Designing a minibinder against a Leptospiraceae Nudix hydrolase domain protein

The binder covers a largely hydrophobic surface formed by strands, a helix and loops of its target, a Nudix hydrolase domain-containing protein from Leptospiraceae.

Target sequence: MSKHGFFQITQKLFLRDGDSLLVLRDQKSGHGDLPGGRMNEDEFFDDWTQSIFREINEELGEDINIEVNPIPIFVHKHRVNDGNFPCIIIAYNAKLIDGNVKLSDEHDYMEWVDIKKFDPKNLFSEYMLDAVQLYLNQYA

Starting design, 65 residues: SKKEVDIVTDKENDVAQLIVYDPETNTAEVFTFYKDEDGKVMMDDNIYEGDELLESDKGFYVLKN

Backbone model:
């Protein structure tokens, strides 16, 4: 039987409150991050937003209410020839409706940054930096 | 120049597609997710011409030919 290599699908939210955007820092790596994360294997064939809300509850707590546009705004694709697998970031717009963020221990920092002034190189690196820059070029 | 993204799922047949359409070239890159014989989720990556994209009441499908 023929099998293809690994792939990784990660779903990330550009969560807005007006002109503010929620940015995080991964506790383990110290790199910038956004709410969201990898899909589990049992999540691929039903509504993909279910995976988003699972991650949001884990990462931002249960006291936050958000609205997520289920149509992605872009993908940011990377293929690694030596890795033999694609890595895909799927980006969504989201809005804070009300409530408060309660970070899990996965992130040690959060900030609501002004999208018109924020320089993403101050926090993000690698693929996440490229994705955030793409967003800011389109929406800031 | 703005690419259009859509996600189509079919739970009854264990298939999903992530569709990235480029209106400048009238082509779509389609990532198809499915289960192999062991139940493991696999992904194929194909490029189609826009004329090959079919529209259903749930989203877009592409012909596999």
């Amino acid at each position: 039987m023929s099998k293809h290599g690994f792939f990784q699908i990660t779903q990330k939210l550009f969560l807005r409150d007006g002109d503010s955007l929620l940015v995080l820092r991964d506790q383990k790596s110290g790199h910038g991050d956004l709410p969201g994360g990898r899909m589990n294997e049992d999540e691929f064939f039903d509504d993909w937003t279910q995976s988003i809300f699972r991650e949001i509850n884990e990462e931002l707590g249960e006291d936050i209410n958000i609205e997520v546009n289920p149509i992605p705004i872009f993908v940011h694709k990377h293929r690694v020839n030596d890795g033999n697998f694609p890595c895909i970031i799927i980006a969504y717009n989201a809005k804070l409706i009300d409530g408060n963020v309660k970070l899990s221990d996965e992130h040690d920092y959060m900030e609501w940054v002004d999208i018109k002034k924020f320089d993403p190189k101050n926090l993000f690196s690698e693929y996440m930096l490229d994705a955030v820059q793409l967003y800011l070029n389109q929406y800031a | 120049s703005k690419k259009e993204v859509d996600i189509v799922t079919d739970k009854e047949n264990d298939v999903a597609q992530l569709i990235v359409y480029d209106p400048e070239t009238n082509t779509a890159e389609v990532f198809t997710f499915y289960k192999d014989e062991d139940g493991k989720v696999m992904m194929d990556d194909n490029i189609y011409e826009g004329d090959e994209l079919l529209e259903s009441d749930k989203g877009f499908y592409v012909l596999k030919n």

The binder's strands lie across the target's aromatic F7, F44, F45 and W48 and aliphatic V75, I88 and I90, with salt bridges to target D46 and K77. Every structure and binding effect described here is computed rather than measured.

1. Is K11I+E37N a gain or a loss for binding? Binder loop residue K11 forms a salt bridge with target D46 and a backbone hydrogen bond with target F45; binder E37 has no stable contact. The prediction is a large loss against the starting design, with no reliable placement. Removing the charge pair may be responsible, but the changes are not separated.

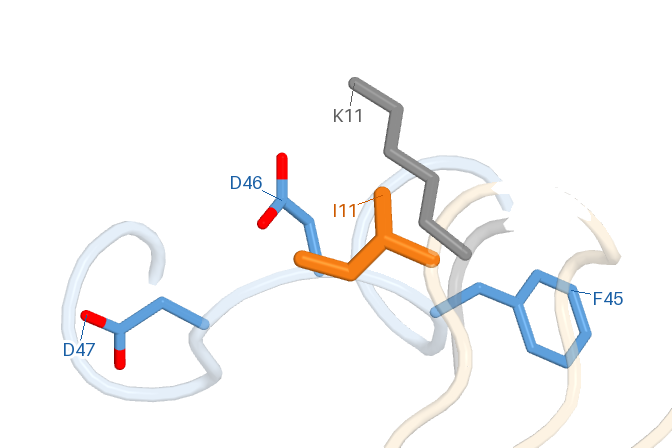
K11I beside target F45, D46 and D47, with the old side chain gray, the new one orange and target residues blue. Here and below, any dashes link polar atoms that lie close in one sampled model; the discussion ignores those that don't recur across predictions.

2. Does Y34P tend to improve or spoil binding? Y34, in the binder's third strand, only grazes target F45. The change spoils predicted binding badly, leaving no dependable complex. Proline lacks an amide hydrogen and restricts the backbone, so it probably distorts this interface strand.

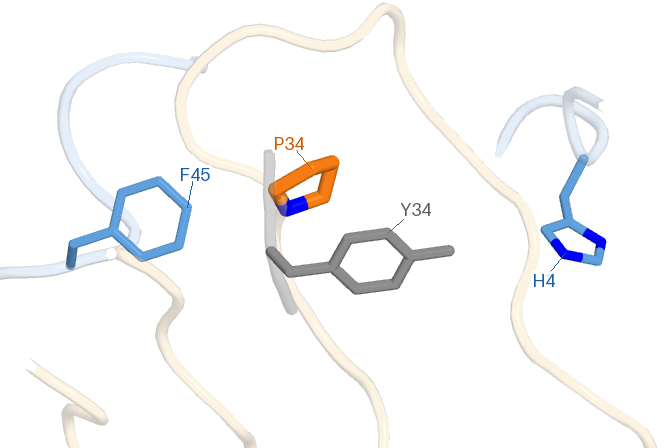
Y34P with target H4 and F45.

3. Does binding get better or worse with Y61E? Y61, in the binder's fifth strand, has no lasting contact with the target. Most likely neither: the prediction is about level, and the starting design stays. Glutamate finds no steady partner either, which may explain the tolerance.

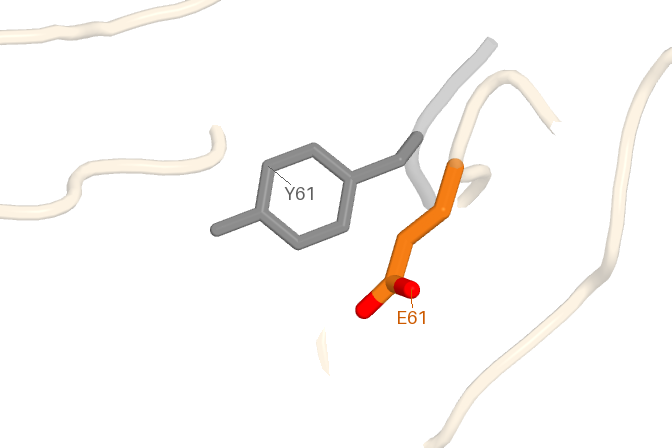
Y61E on the binder.

4. Is F33N predicted to bind more strongly? F33, in the binder's third strand, nestles against target F7, I9, F44 and W48. No, it is predicted to bind far more weakly, and its placement is uncertain. Small, polar asparagine presumably cannot fill this hydrophobic site.

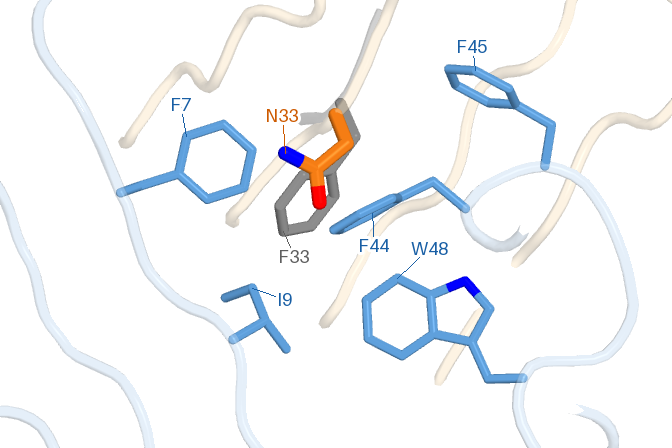
F33N among target F7, I9, F44, F45 and W48.

5. How should T9I+D14K rank against the running best? Binder T9, in the first strand, touches target F45 and D46; binder D14, in the second, touches target F45. It ranks higher in predicted binding and becomes the running best. Binder I9 adds target D47 and W48 to its contacts, while K14 stays on target F45. Binder K2, A16 and K40 gain target Y139, F45 and G5 respectively, although binder K11 loses its backbone hydrogen bond. Fuller hydrophobic packing or less negative charge near the acidic target loop could explain the gain.

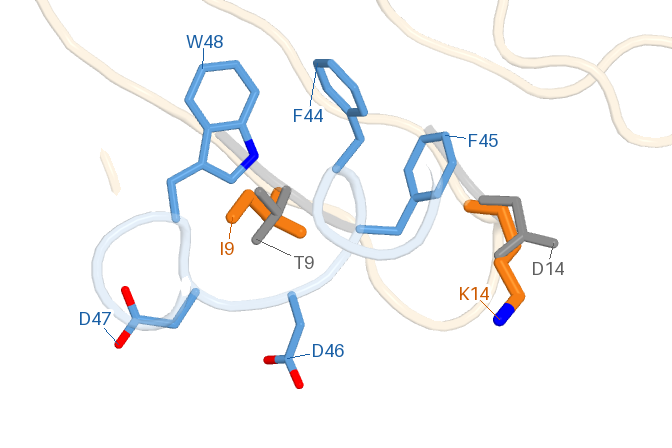
T9I+D14K with target F44, F45, D46, D47 and W48.

6. Can K14L out-bind the running best? Binder K14 rests against target F45. No, it falls far short in the prediction, with no trustworthy binding arrangement. Leucine would ordinarily suit an aromatic neighbor, so the contacts do not explain this result.

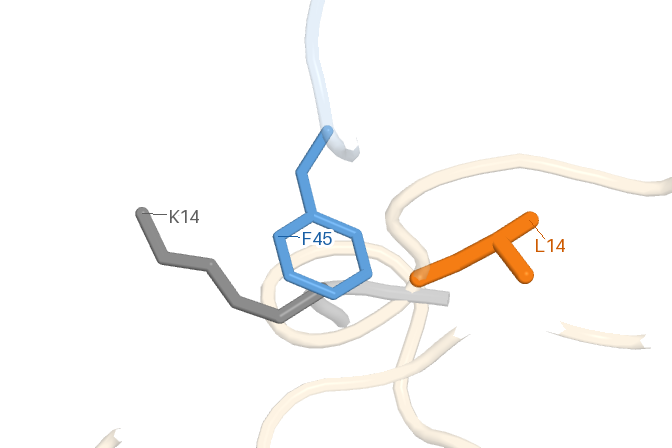
K14L beside target F45.

7. Is F31G+K35R a gain or a loss? In the binder's third strand, F31 lies against target K77 and I88, and K35 against target F45. Seemingly a large loss in predicted binding, with no clear placement. Glycine removes the ring and may loosen the strand, though arginine could also contribute.

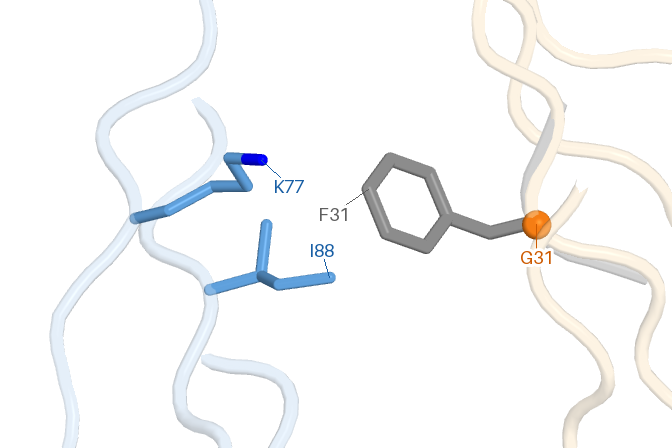
F31G with target K77 and I88.

8. Does V15T improve or spoil binding? V15, in the binder's second strand, just brushes target F45. It is predicted to spoil it. Threonine keeps that marginal contact, but binder K40, V41 and M42 lose target G5, F7 and H4 respectively. The local contacts do not explain these distant losses.

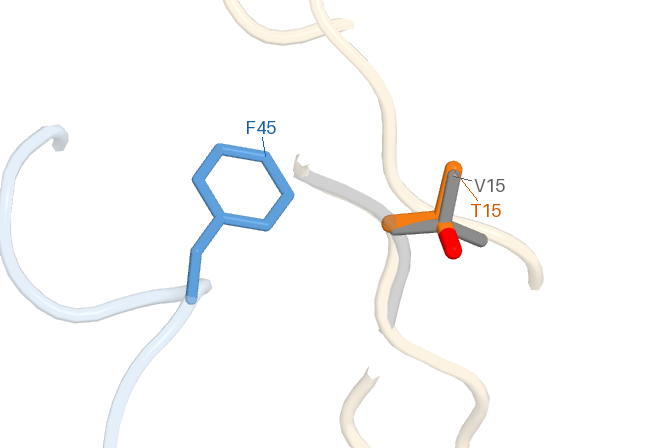
V15T near target F45.

9. Is binding better or worse with L18V+D44N? Binder L18, in the second strand, meets target V75 and I90; binder D44, in the fourth, meets target K3. Much worse, by prediction. Valine touches target W48 instead, and asparagine has no steady partner. Contacts with target H4, G5 and F7 are lost elsewhere, while binder D45 gains a salt bridge to target K77. Valine may be too short, though its effect is not isolated.

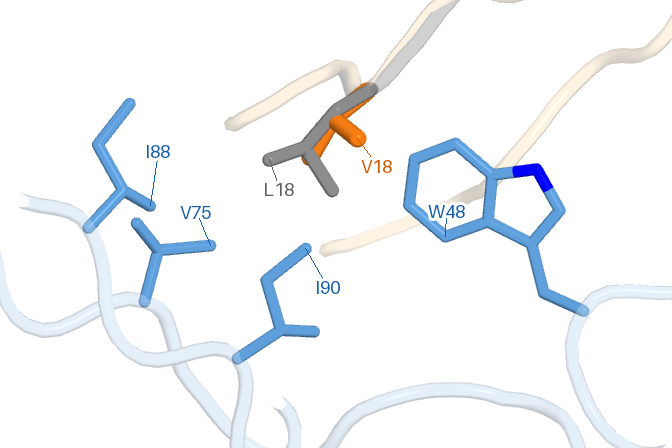
L18V with target W48, V75, I88 and I90.

10. Is I7E expected to bind more strongly? I7, in the binder's first strand, sits against target W48 and P72. No, modelled binding is far weaker, and no convincing complex emerges. Burying a carboxylate against these nonpolar rings is probably costly.

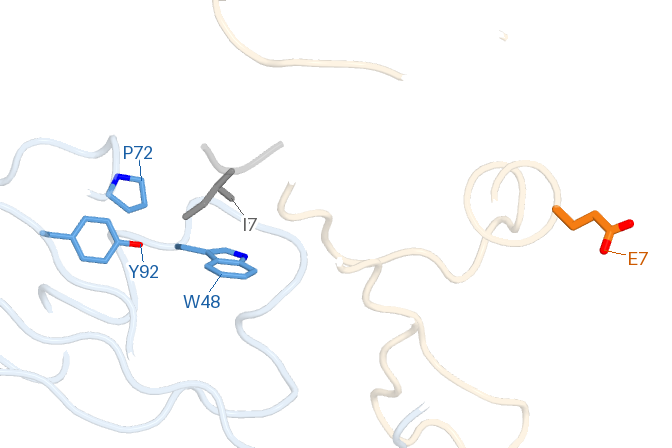
I7E with target W48, P72 and Y92.

11. Where does A16E+F33H rank against the running best? Binder A16, in the second strand, touches target F45; binder F33 contacts target F7, I9, F44 and W48. Far below it in predicted binding, with its position unresolved. Both changes bring polarity to an aromatic surface, so either could be responsible.

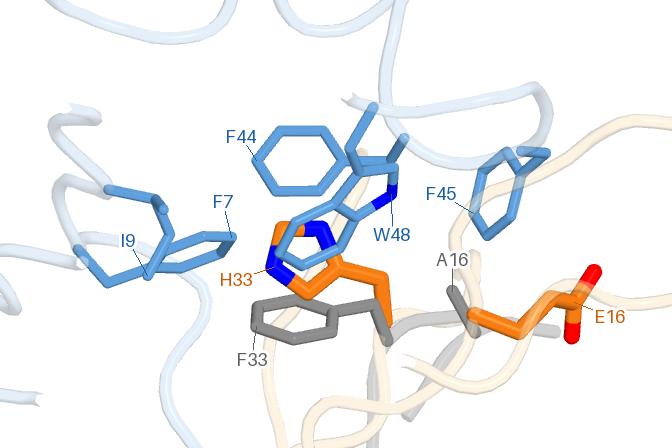
A16E+F33H among target F7, I9, F44, F45 and W48.

12. Can E29D+F33I out-bind the running best? In the binder's third strand, E29 pairs with target K77, and F33 occupies the site around target F44 and W48. No, predicted binding falls far short, without a reliable placement. Aspartate may not reach the lysine, or branched isoleucine may fit poorly where a flat ring sat.

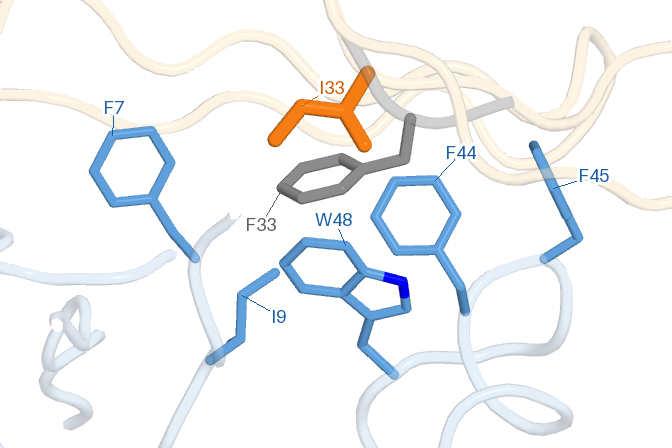
F33I among target F7, I9, F44, F45 and W48.

13. Is K11E a gain or a loss? Binder K11 still lies against target D46 and forms a salt bridge with it. A large predicted loss, with no credible docking. Charge reversal probably turns attraction into repulsion, consistent with trial 1, which also removes this lysine.

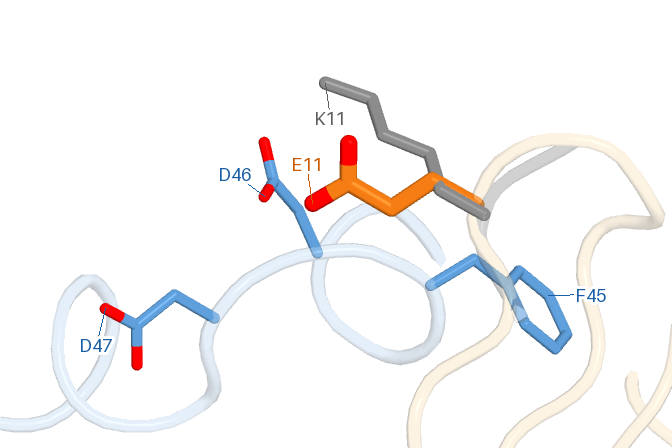
K11E beside target F45, D46 and D47.

14. Does K14A+F31Y tend to help or spoil binding? Binder K14 touches target F45, and binder F31 touches target K77 and I88. It spoils computed binding severely. Alanine keeps target F45, but tyrosine retains only target I88. Binder E29 loses its salt bridge, and binder K40 and V41 lose target G5 and F7. The added hydroxyl may disturb target K77, though removing the binder's lysine could matter too.

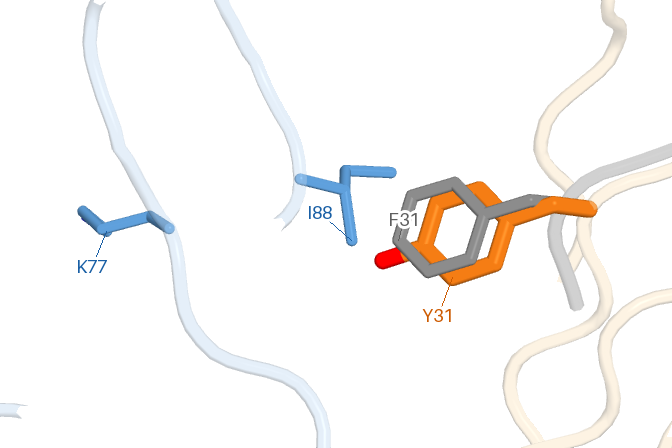
F31Y with target K77 and I88.

15. Does binding get worse or better with L18I+M43F? Binder L18 meets target V75 and I90. Binder M43, in the fourth strand, touches target H4, F7, P86 and I88, with a backbone hydrogen bond to H4. Much worse in the prediction, with no settled placement. Either replacement may have the wrong shape despite remaining hydrophobic.

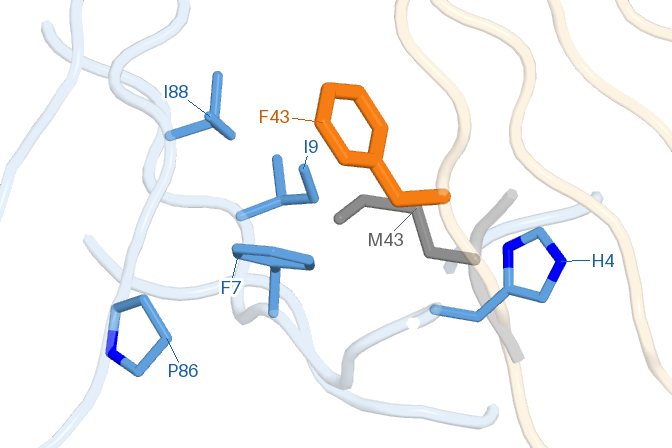
M43F with target H4, F7, I9, P86 and I88.

16. Is F33L+V41A predicted to bind more strongly? Binder F33 contacts target F7, I9, F44 and W48; binder V41, in the fourth strand, contacts target F7, E41, F44 and F45. No, predicted binding is far weaker and the complex is poorly defined. Shrinking both side chains probably leaves their shared aromatic patch underfilled.

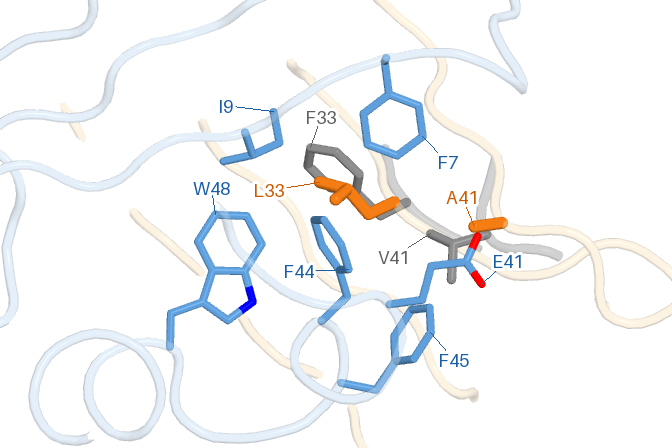
F33L+V41A among target F7, I9, E41, F44, F45 and W48.

17. How should D45E rank against the running best? D45, in the binder's fourth strand, makes a backbone hydrogen bond with target S2. Above it in predicted binding, so the change is carried forward. Glutamate instead forms a salt bridge with target K77, and the binder shifts. Binder F31 gains target F7, and binder F60 gains target G5 and F6; binder K40 loses target G5, and binder V41 loses target F7 and F45. The longer side chain may favor this arrangement, since aspartate makes the same charge pair in trial 9 without rescuing that variant.

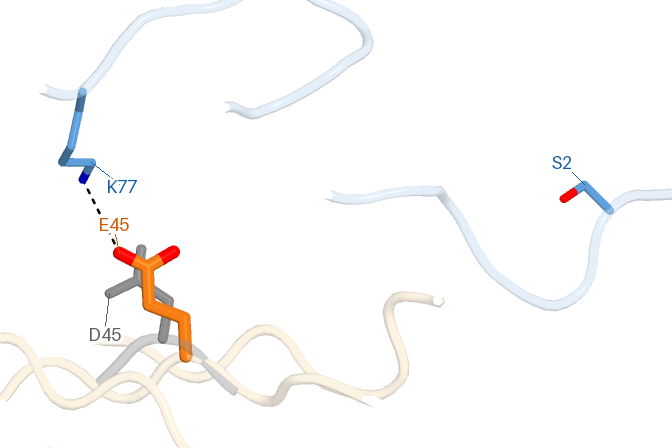
D45E with target S2 and K77.

18. Can L18A+Y34F out-bind the running best? Binder L18 rests on target V75 and I90, while binder Y34 skims target F45. No, it is predicted to fall short. Alanine has no steady contact, and phenylalanine remains marginal. The binder shifts: its V41 and M43 regain contacts, while its A16, F31 and F60 lose target W48, F7 and G5 respectively. Lost leucine packing is a plausible cause, though never tested alone.

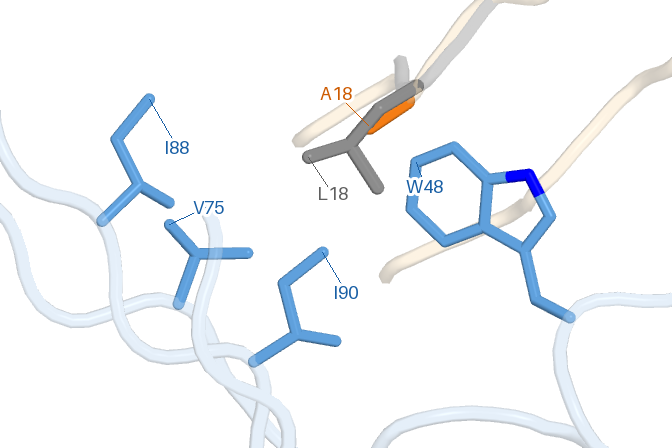
L18A with target W48, V75, I88 and I90.

The best design carries T9I+D14K+D45E and ranks far above the start in predicted binding, with a confidently modelled interface.

Final sequence: SKKEVDIVIDKENKVAQLIVYDPETNTAEVFTFYKDEDGKVMMDENIYEGDELLESDKGFYVLKN

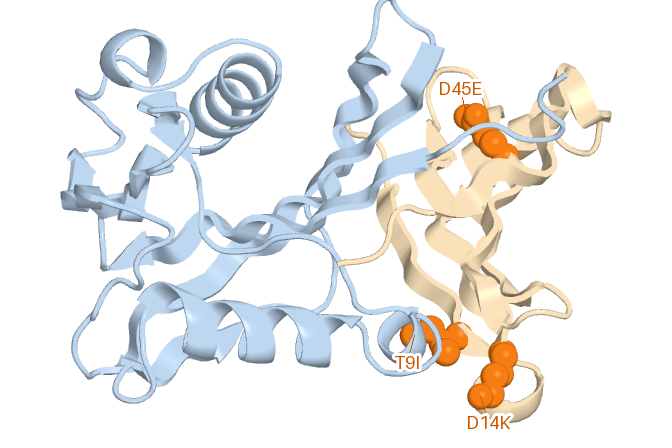
The final complex, with the target pale blue, the binder pale orange and the changed side chains as orange spheres.

The predictions favor a hydrophobic sheet face with closely fitted side chains. Binder F33 covers target F7, I9, F44 and W48, and binder F31 covers target F7, K77 and I88. Isoleucines at binder positions 7 and 9 meet target W48, while binder L18, with V5 and V20, covers target V75. Around this face, the favored designs pair binder K11 with target D46 and binder E29 and E45 with target K77, and keep binder K14 beside target F45. In the final model, the binder's G59 to L63 also lie along target H4 to F7, so the earlier tolerance at binder Y61 may no longer hold.

The predictions disfavor polar replacements at binder positions 7 and 33, glutamate at 11, leucine at 14, threonine at 15 and proline at 34. They also disfavor shrinking or reshaping the hydrophobic side chains at 18, 31, 33, 41 and 43, although that evidence comes mostly from paired changes.